Client: A loop proline sits among the greasy residues of this site on a Pseudomonas YwqK family antitoxin, the target for my nanobody.

Target: MKRLIGITLVALAITGCKSEIDNAETVIRNGLIYKYGETDPFTGLVLNTPAAIPGISALCNSQVEKGRYSGKSECFYNSQKVYEVEYLEGVKDGTEKVFDAKTGDKISVKNWKRGHQDGIAEEYQNGVLTHLQEFKNGKPDGTETGWTGDGKKVITELTWSAGRKLSGYETNSNEKLNYLRKV

Starting nanobody: QVQLVESGGGLVQAGGSLRLSCAASGSIFSFPAMGWYRQAPGKERELVAAIYGGSFKIYADSVKGRFTISRDNAKNTVYLQMNSLKPEDTAVYYCNFPDDPFGGSSDGSNNYWGKGTPVTVSS

Predicted structure:
């Protein structure tokens, strides 16, 4: 079918001259990606995969190895990057970022190891960091910090272990000047 | 584990209004896209409205101008304001918070769906 014009040359250079196919040329058999008509699972770059993102008609370009996502996937809405994620052997492993479709500003960052959140997760509003949560093995573990929308006042400071709140405080008010309440 | 809890459904006369809410329980960092779907008897589930980040909203043609989606990130809650309701809006309404929006798989896949809240619009 159509190729999406405007795929950046940087993405092609990163792939190191690997094979490229359009998503329309793929077929899924037993959970693996193949080029239509081929008997070996595909390795290379798959272009123009529709994203299952509610509210966004984005198309993604994904690195594939032996029929599984492995390496970077990047998604675009009207040439604006809206999403990127790293995979290893079909599961998230590395960094996941979401970008605002109008401004390109970072909205969120998550880190993954072998399909589980591990490391720092961040949420931004209008380019300002407003929430940070540490994860280990898919569970909150370490620090959680939240700020007002302008980033100037802390409204959440919590410590977590293995998914359980240990200590800290958070405000339960919309007023910016309320003191944090111990949990 | 994350649970999605819908509320605000019920019986209403045509021309009336309802406000649906869907809140995520628990502490999560989910993908910042949230959607409302509905399924009428004998029909496929269909997207009603979605919000991506804070600035991008999409509506099914059948509800444009009548329904408004919004979100409150501090409460992990998405809302659907439904005005000028018609009998054809009768359905079970579901909220959805995707965690893996495309492609691959992850252990403990977290494409979260609510149990649904019924809406009945009488003539």
């Amino acid at each position: 079918m159509k190729r999406l014009i405007g795929i950046t040359l940087v993405a092609l250079a990163i792939t190191g001259c690997k094979s490229e196919i359009d998503n329309a040329e793929t077929v899924i058999r037993n959970g693996l990606i193949y080029k239509y008509g081929e008997t070996d699972p595909f390795t290379g770059l798959v272009l123009n995969t529709p994203a299952a993102i509610p509210g966004i008609s984005a198309l993604c370009n994904s690195q594939v190895e032996k029929g599984r996502y492995s390496g970077k996937s990047e998604c675009f809405y009207n040439s604006q990057k809206v999403y990127e994620v790293e995979y290893l052997e079909g599961v998230k492993d590395g960094t996941e970022k979401v970008f605002d479709a109008k401004t390109g500003d970072k909205i969120s960052v998550k880190n993954w190891k072998r399909g589980h959140q591990d490391g720092i997760a961040e949420e931004y509003q209008n380019g300002v960091l407003t929430h940070l949560q540490e994860f280990k093995n898919g569970k909150p573990d370490g620090t959680e910090t939240g700020w007002t929308g302008d980033g100037k006042k802390v409204i959440t400071e919590l410590t977590w272990s293995a998914g359980r709140k240990l200590s800290g405080y958070e405000t339960n008010s919309n007023e910016k000047l309320n003191y944090l309440r111990k949990v | 584990q994350v649970q999605l809890v819908e509320s605000g459904g019920g019986l209403v006369q045509a021309g009336g209004s309802l406000r649906l809410s869907c809140a995520a329980s628990g502490s999560i960092f989910s993908f910042p896209a949230m959607g409302w779907y509905r399924q009428a008897p004998g029909k496929e589930r269909e997207l009603v409205a979605a919000i991506y980040g804070g600035s991008f909203k999409i509506y099914a043609d059948s509800v444009k101008g009548r329904f408004t989606i919004s979100r409150d990130n501090a409460k992990n809650t998405v809302y659907l304001q439904m005005n000028s309701l018609k009998p054809e809006d009768t359905a079970v309404y579901y909220c959805n918070f995707p965690d893996d929006p495309f492609g691959g798989s992850s252990d403990g896949s977290n494409n979260y769906w609510g149990k649904g809240t019924p809406v009945t619009v009488s003539s």

Consultant: That is target P54, numbering each chain sequentially rather than by an antibody scheme. Every structure and binding effect here is computed, not measured.

Client: Does P to V at position 98, in CDR3, improve predicted binding, or is it a liability?

Consultant: It improves it greatly, making this variant the incumbent, our best so far. Both side chains rest on target P54, but binder L47 now joins in, while binder I58 reaches target I56 and binder N73 hydrogen-bonds to target E123. Removing proline may let the binder settle better.

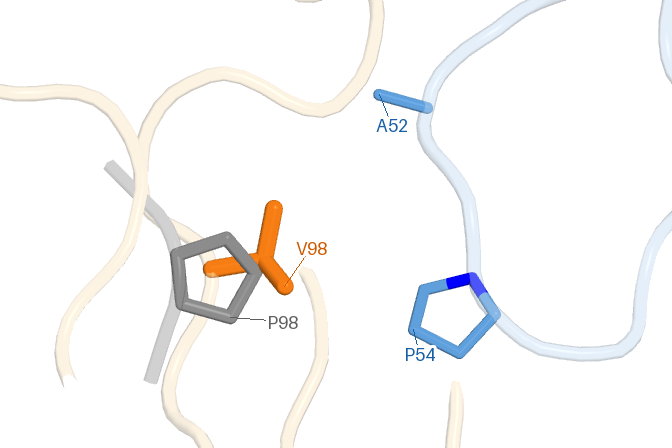
P to V at position 98, old side chain gray and new orange, with target A52 and P54 in blue. Here and below, any dashes link polar atoms that lie close in one sampled model; the description keeps to bonds found in a majority of the models.

Client: Do F to H at position 29 and P to S at position 101 together gain affinity?

Consultant: No, predicted affinity falls sharply. Binder F29, in CDR1, lies against target residues including H131 and F135; binder P101, in CDR3, meets target I53 and Y83. The variant cannot be placed reliably. Both replacements are more polar, but neither can be blamed alone.

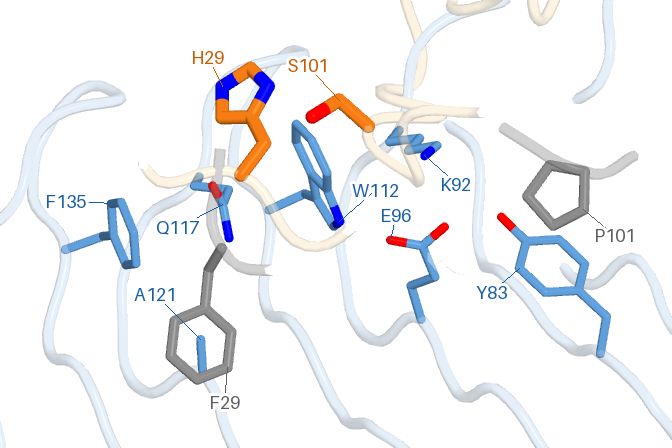
F to H at position 29 and P to S at position 101, overlaid on the earlier pose, with target Y83 and F135.

Client: S to G at position 30 with P to F at position 32: good idea or bad?

Consultant: Neither, really. Modelled binding holds steady, and the incumbent stays. In CDR1, G30 adds a backbone hydrogen bond to target E123, and F32 adds target I53 and Y83. But the binder shifts, and its Y52 and S55 lose hydrogen bonds, perhaps cancelling the gains.

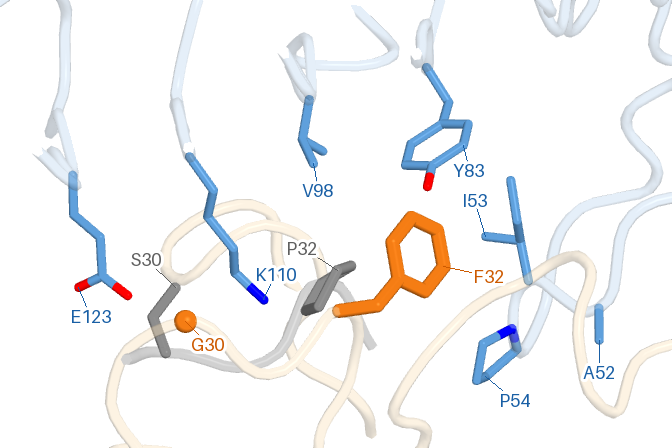
S to G at position 30 and P to F at position 32, with target I53, Y83 and E123.

Client: With A to I at position 33 and Y to V at position 52, does the binder become less sticky?

Consultant: Yes, much less sticky, as predicted. Binder I33 reaches target I53, but in CDR2, V52 keeps only target I56, losing I53, V82, V98 and a hydrogen bond. The missing ring is a plausible cause, though this trial cannot separate the edits.

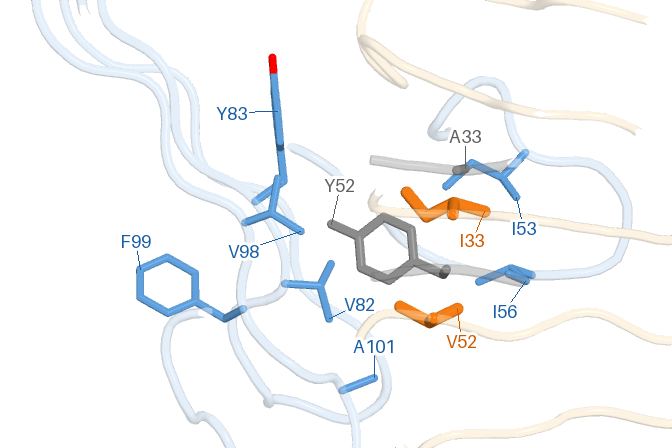
A to I at position 33 and Y to V at position 52, with target I53, I56 and V82.

Client: Tighter or looser after F to Y at position 29?

Consultant: Looser, in the prediction. The ring keeps target F135 but leaves A121, E122, E123, H131 and Q133, and the backbone hydrogen bond to target K110 goes. That patch may not accommodate an extra hydroxyl.

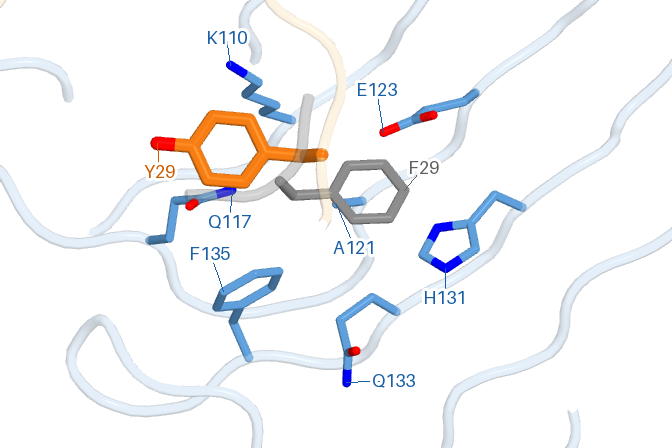
F to Y at position 29, with target K110, H131 and F135.

Client: Does P to F at position 32 with G to D at position 108 bind more tightly than the incumbent?

Consultant: Yes, it is predicted to, and both edits carry forward. The pose shifts, position 32 trades target V98 for I53 and Y83, and binder A33 and Y52 close onto target P54. Binder D108, in CDR3, makes no lasting contact, like the glycine before it. Phenylalanine plausibly suits that greasy patch, but its earlier pairing is neutral, so credit stays with the pair.

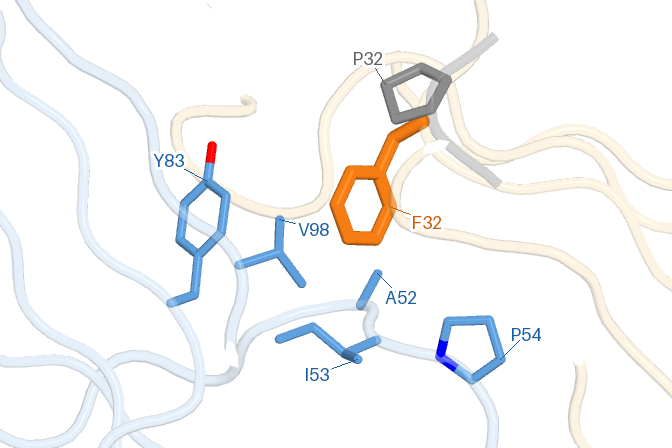
P to F at position 32, the old binder overlaid on the new pose, with target I53, Y83 and V98.

Client: Does G to L at position 54 improve binding, or is it a liability?

Consultant: It's a predicted liability. This CDR2 glycine only grazes target E123; leucine lies against E123 and H131, but binder I58 leaves target P54. The loop may need glycine's flexibility.

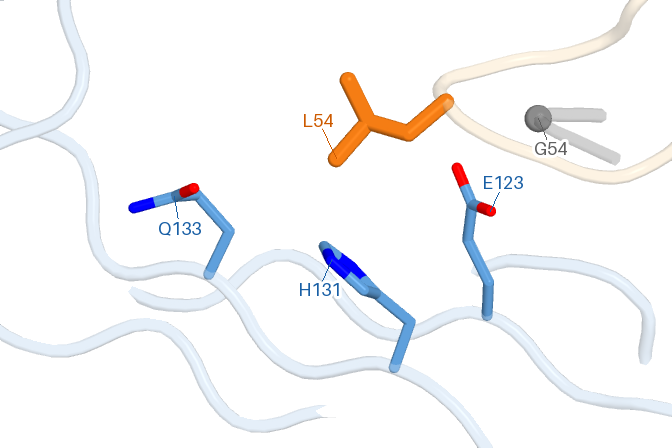
G to L at position 54, with target E123 and H131.

Client: Is F to R at position 56 a gain-of-affinity edit?

Consultant: No, it reduces computed affinity. In CDR2, F56 leans on target D100 and I107. Arginine keeps I107 and forms a salt bridge with that aspartate, which apparently cannot replace the ring's packing.

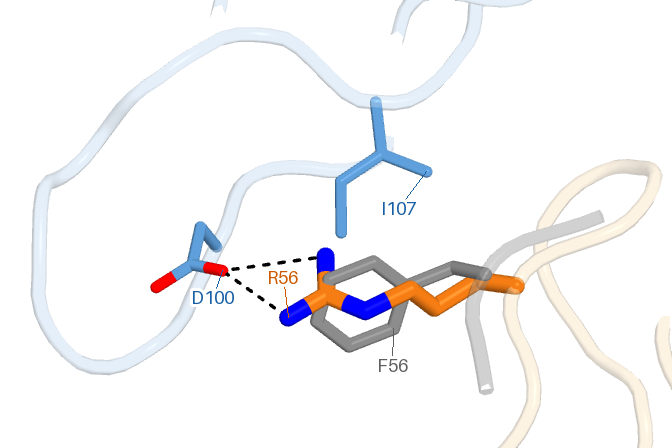
F to R at position 56, with target D100 and I107.

Client: Y to T at position 52: good idea or bad?

Consultant: Bad idea; predicted binding drops steeply. Tyrosine spans target I53, P54 and V98, whereas threonine reaches only I56. The binder moves, and its A33 and A50 leave target P54, suggesting that the tyrosine holds its neighbours in place.

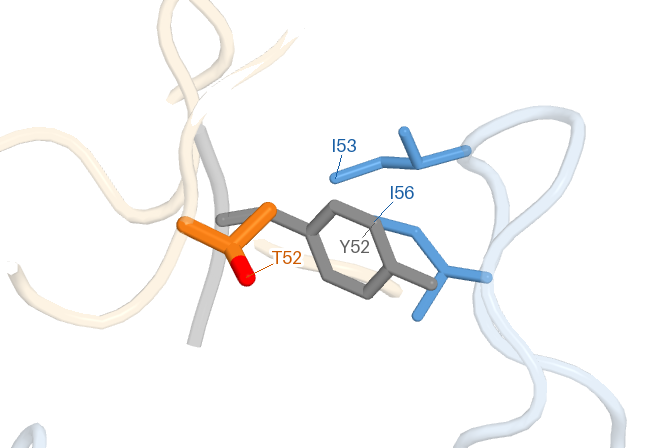
Y to T at position 52, the old binder overlaid on the new pose, with target I53 and I56.

Client: With Y to W at position 52, does the binder become less sticky?

Consultant: Yes, far less sticky in the model. Tryptophan settles on target I56, Y77 and V82 instead, and the shifted binder's I58 loses target P54. An aromatic ring alone seems insufficient; shape probably matters too.

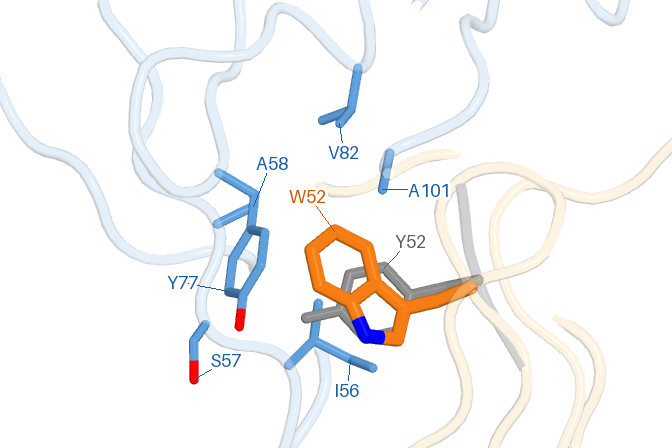
Y to W at position 52, the old binder overlaid on the new pose, with target I56, Y77 and V82.

Client: Tighter or looser after S to M at position 30?

Consultant: Much looser, by prediction. Serine skims target K110 and Q117. Methionine lies against target E123 and hydrogen-bonds to K110 through its backbone, but the pose changes and binder Y52 and I58 leave target P54. The local gain may cost the better seating.

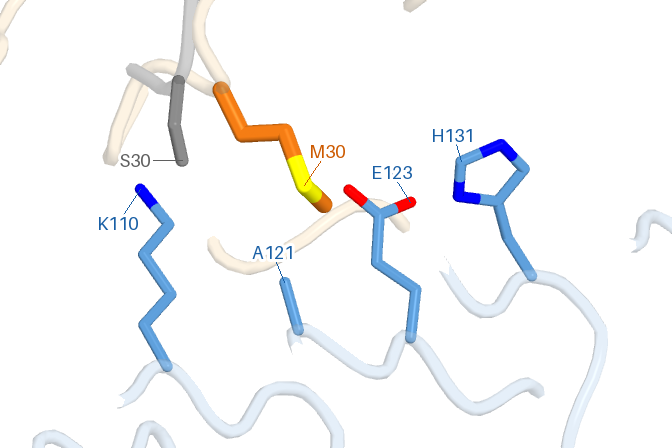
S to M at position 30, the old binder overlaid on the new pose, with target K110 and E123.

Client: Does the variant with F to V at position 56 bind more tightly than the incumbent?

Consultant: No, it is expected to bind less tightly. Valine keeps target I107 but loses target D100, and binder I58 slips off target P54. It is hydrophobic but probably too short.

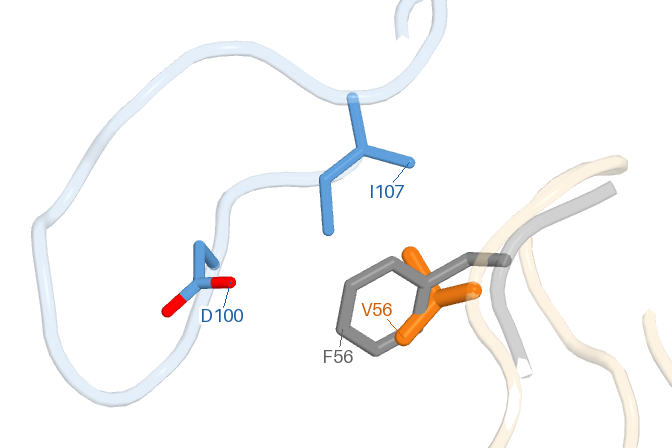
F to V at position 56, with target D100 and I107.

Client: Do P to M at position 101 and S to M at position 105 improve binding, or are they a liability?

Consultant: They're a large predicted liability. Binder M101 keeps proline's contacts and adds target A51 and C75; position 105 goes from brushing target I28 to meeting target I33 and Y69. Yet the binder shifts, taking its Y52 and I58 off target P54. Extra CDR3 bulk or lost proline rigidity could be responsible.

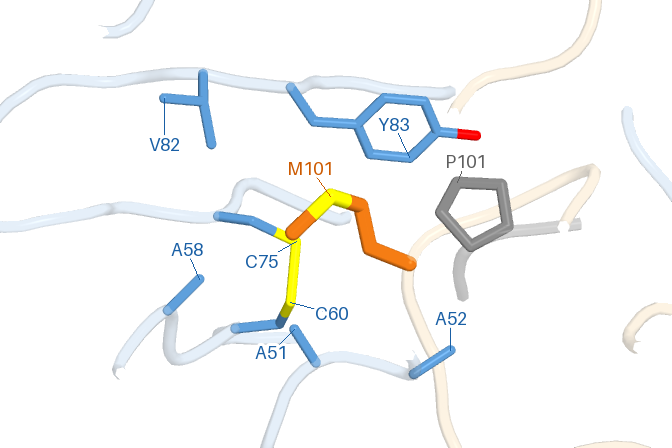
P to M at position 101, with target A51, A52, C75 and Y83.

Client: Do Y to L at position 52 and D to T at position 100 gain affinity?

Consultant: No, modelled affinity falls greatly. In a shifted pose, position 52 exchanges target I53, P54 and V98 for Y77 and A101. In CDR3, T100 hydrogen-bonds to target Y83 and escapes the like charge of target E96, but forfeits the salt bridge with target K92. Either edit could be at fault.

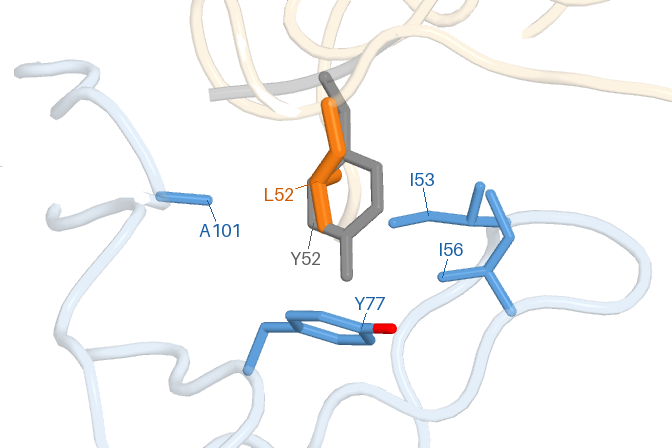
Y to L at position 52, the old binder overlaid on the new pose, with target I53, Y77 and A101.

Client: G to R at position 54: good idea or bad?

Consultant: Bad idea; predicted binding drops. Unlike glycine, arginine hydrogen-bonds to target E123 and H131 and forms a salt bridge with E144. However, binder Y52 loses target V98, and binder I58 loses target P54. As with leucine, a side chain here may distort CDR2.

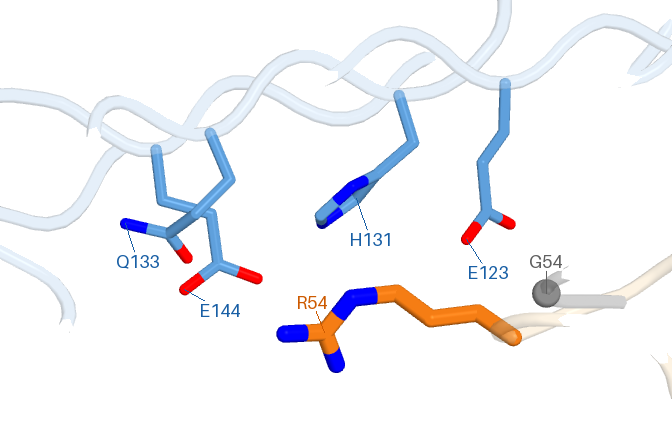
G to R at position 54, with target E123, H131 and E144.

Client: Which design comes out best?

Consultant: The one with P to V at position 98, P to F at position 32 and G to D at position 108. It is predicted to bind far better than the start, with a confidently modelled interface.

Final nanobody: QVQLVESGGGLVQAGGSLRLSCAASGSIFSFFAMGWYRQAPGKERELVAAIYGGSFKIYADSVKGRFTISRDNAKNTVYLQMNSLKPEDTAVYYCNFVDDPFGGSSDDSNNYWGKGTPVTVSS

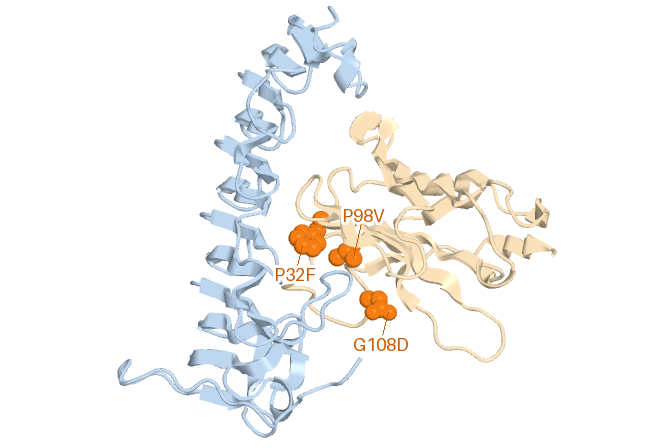
The final complex, target pale blue and binder pale orange, with side chains that differ from the start as orange spheres.

Client: So what does this target want from a binder?

Consultant: The predictions favor enclosing target P54 with binder A33, A50, Y52 and I58, and prefer valine to proline at binder position 98. The best design puts binder F32 on target I53 and Y83, and binder F56 on target D100 and I107.

In CDR3, binder P101 pairs backbones with target A52, binder D100 forms a salt bridge with target K92, and binder F102 spreads across target residues including C60, Y83 and Y87, though no trial tests these individually.

On the binder, the predictions favor keeping tyrosine at 52, phenylalanine at 29 and 56, glycine at 54 and something small at 30. They argue against bulk or charge that buys local contacts while loosening the hold around target P54.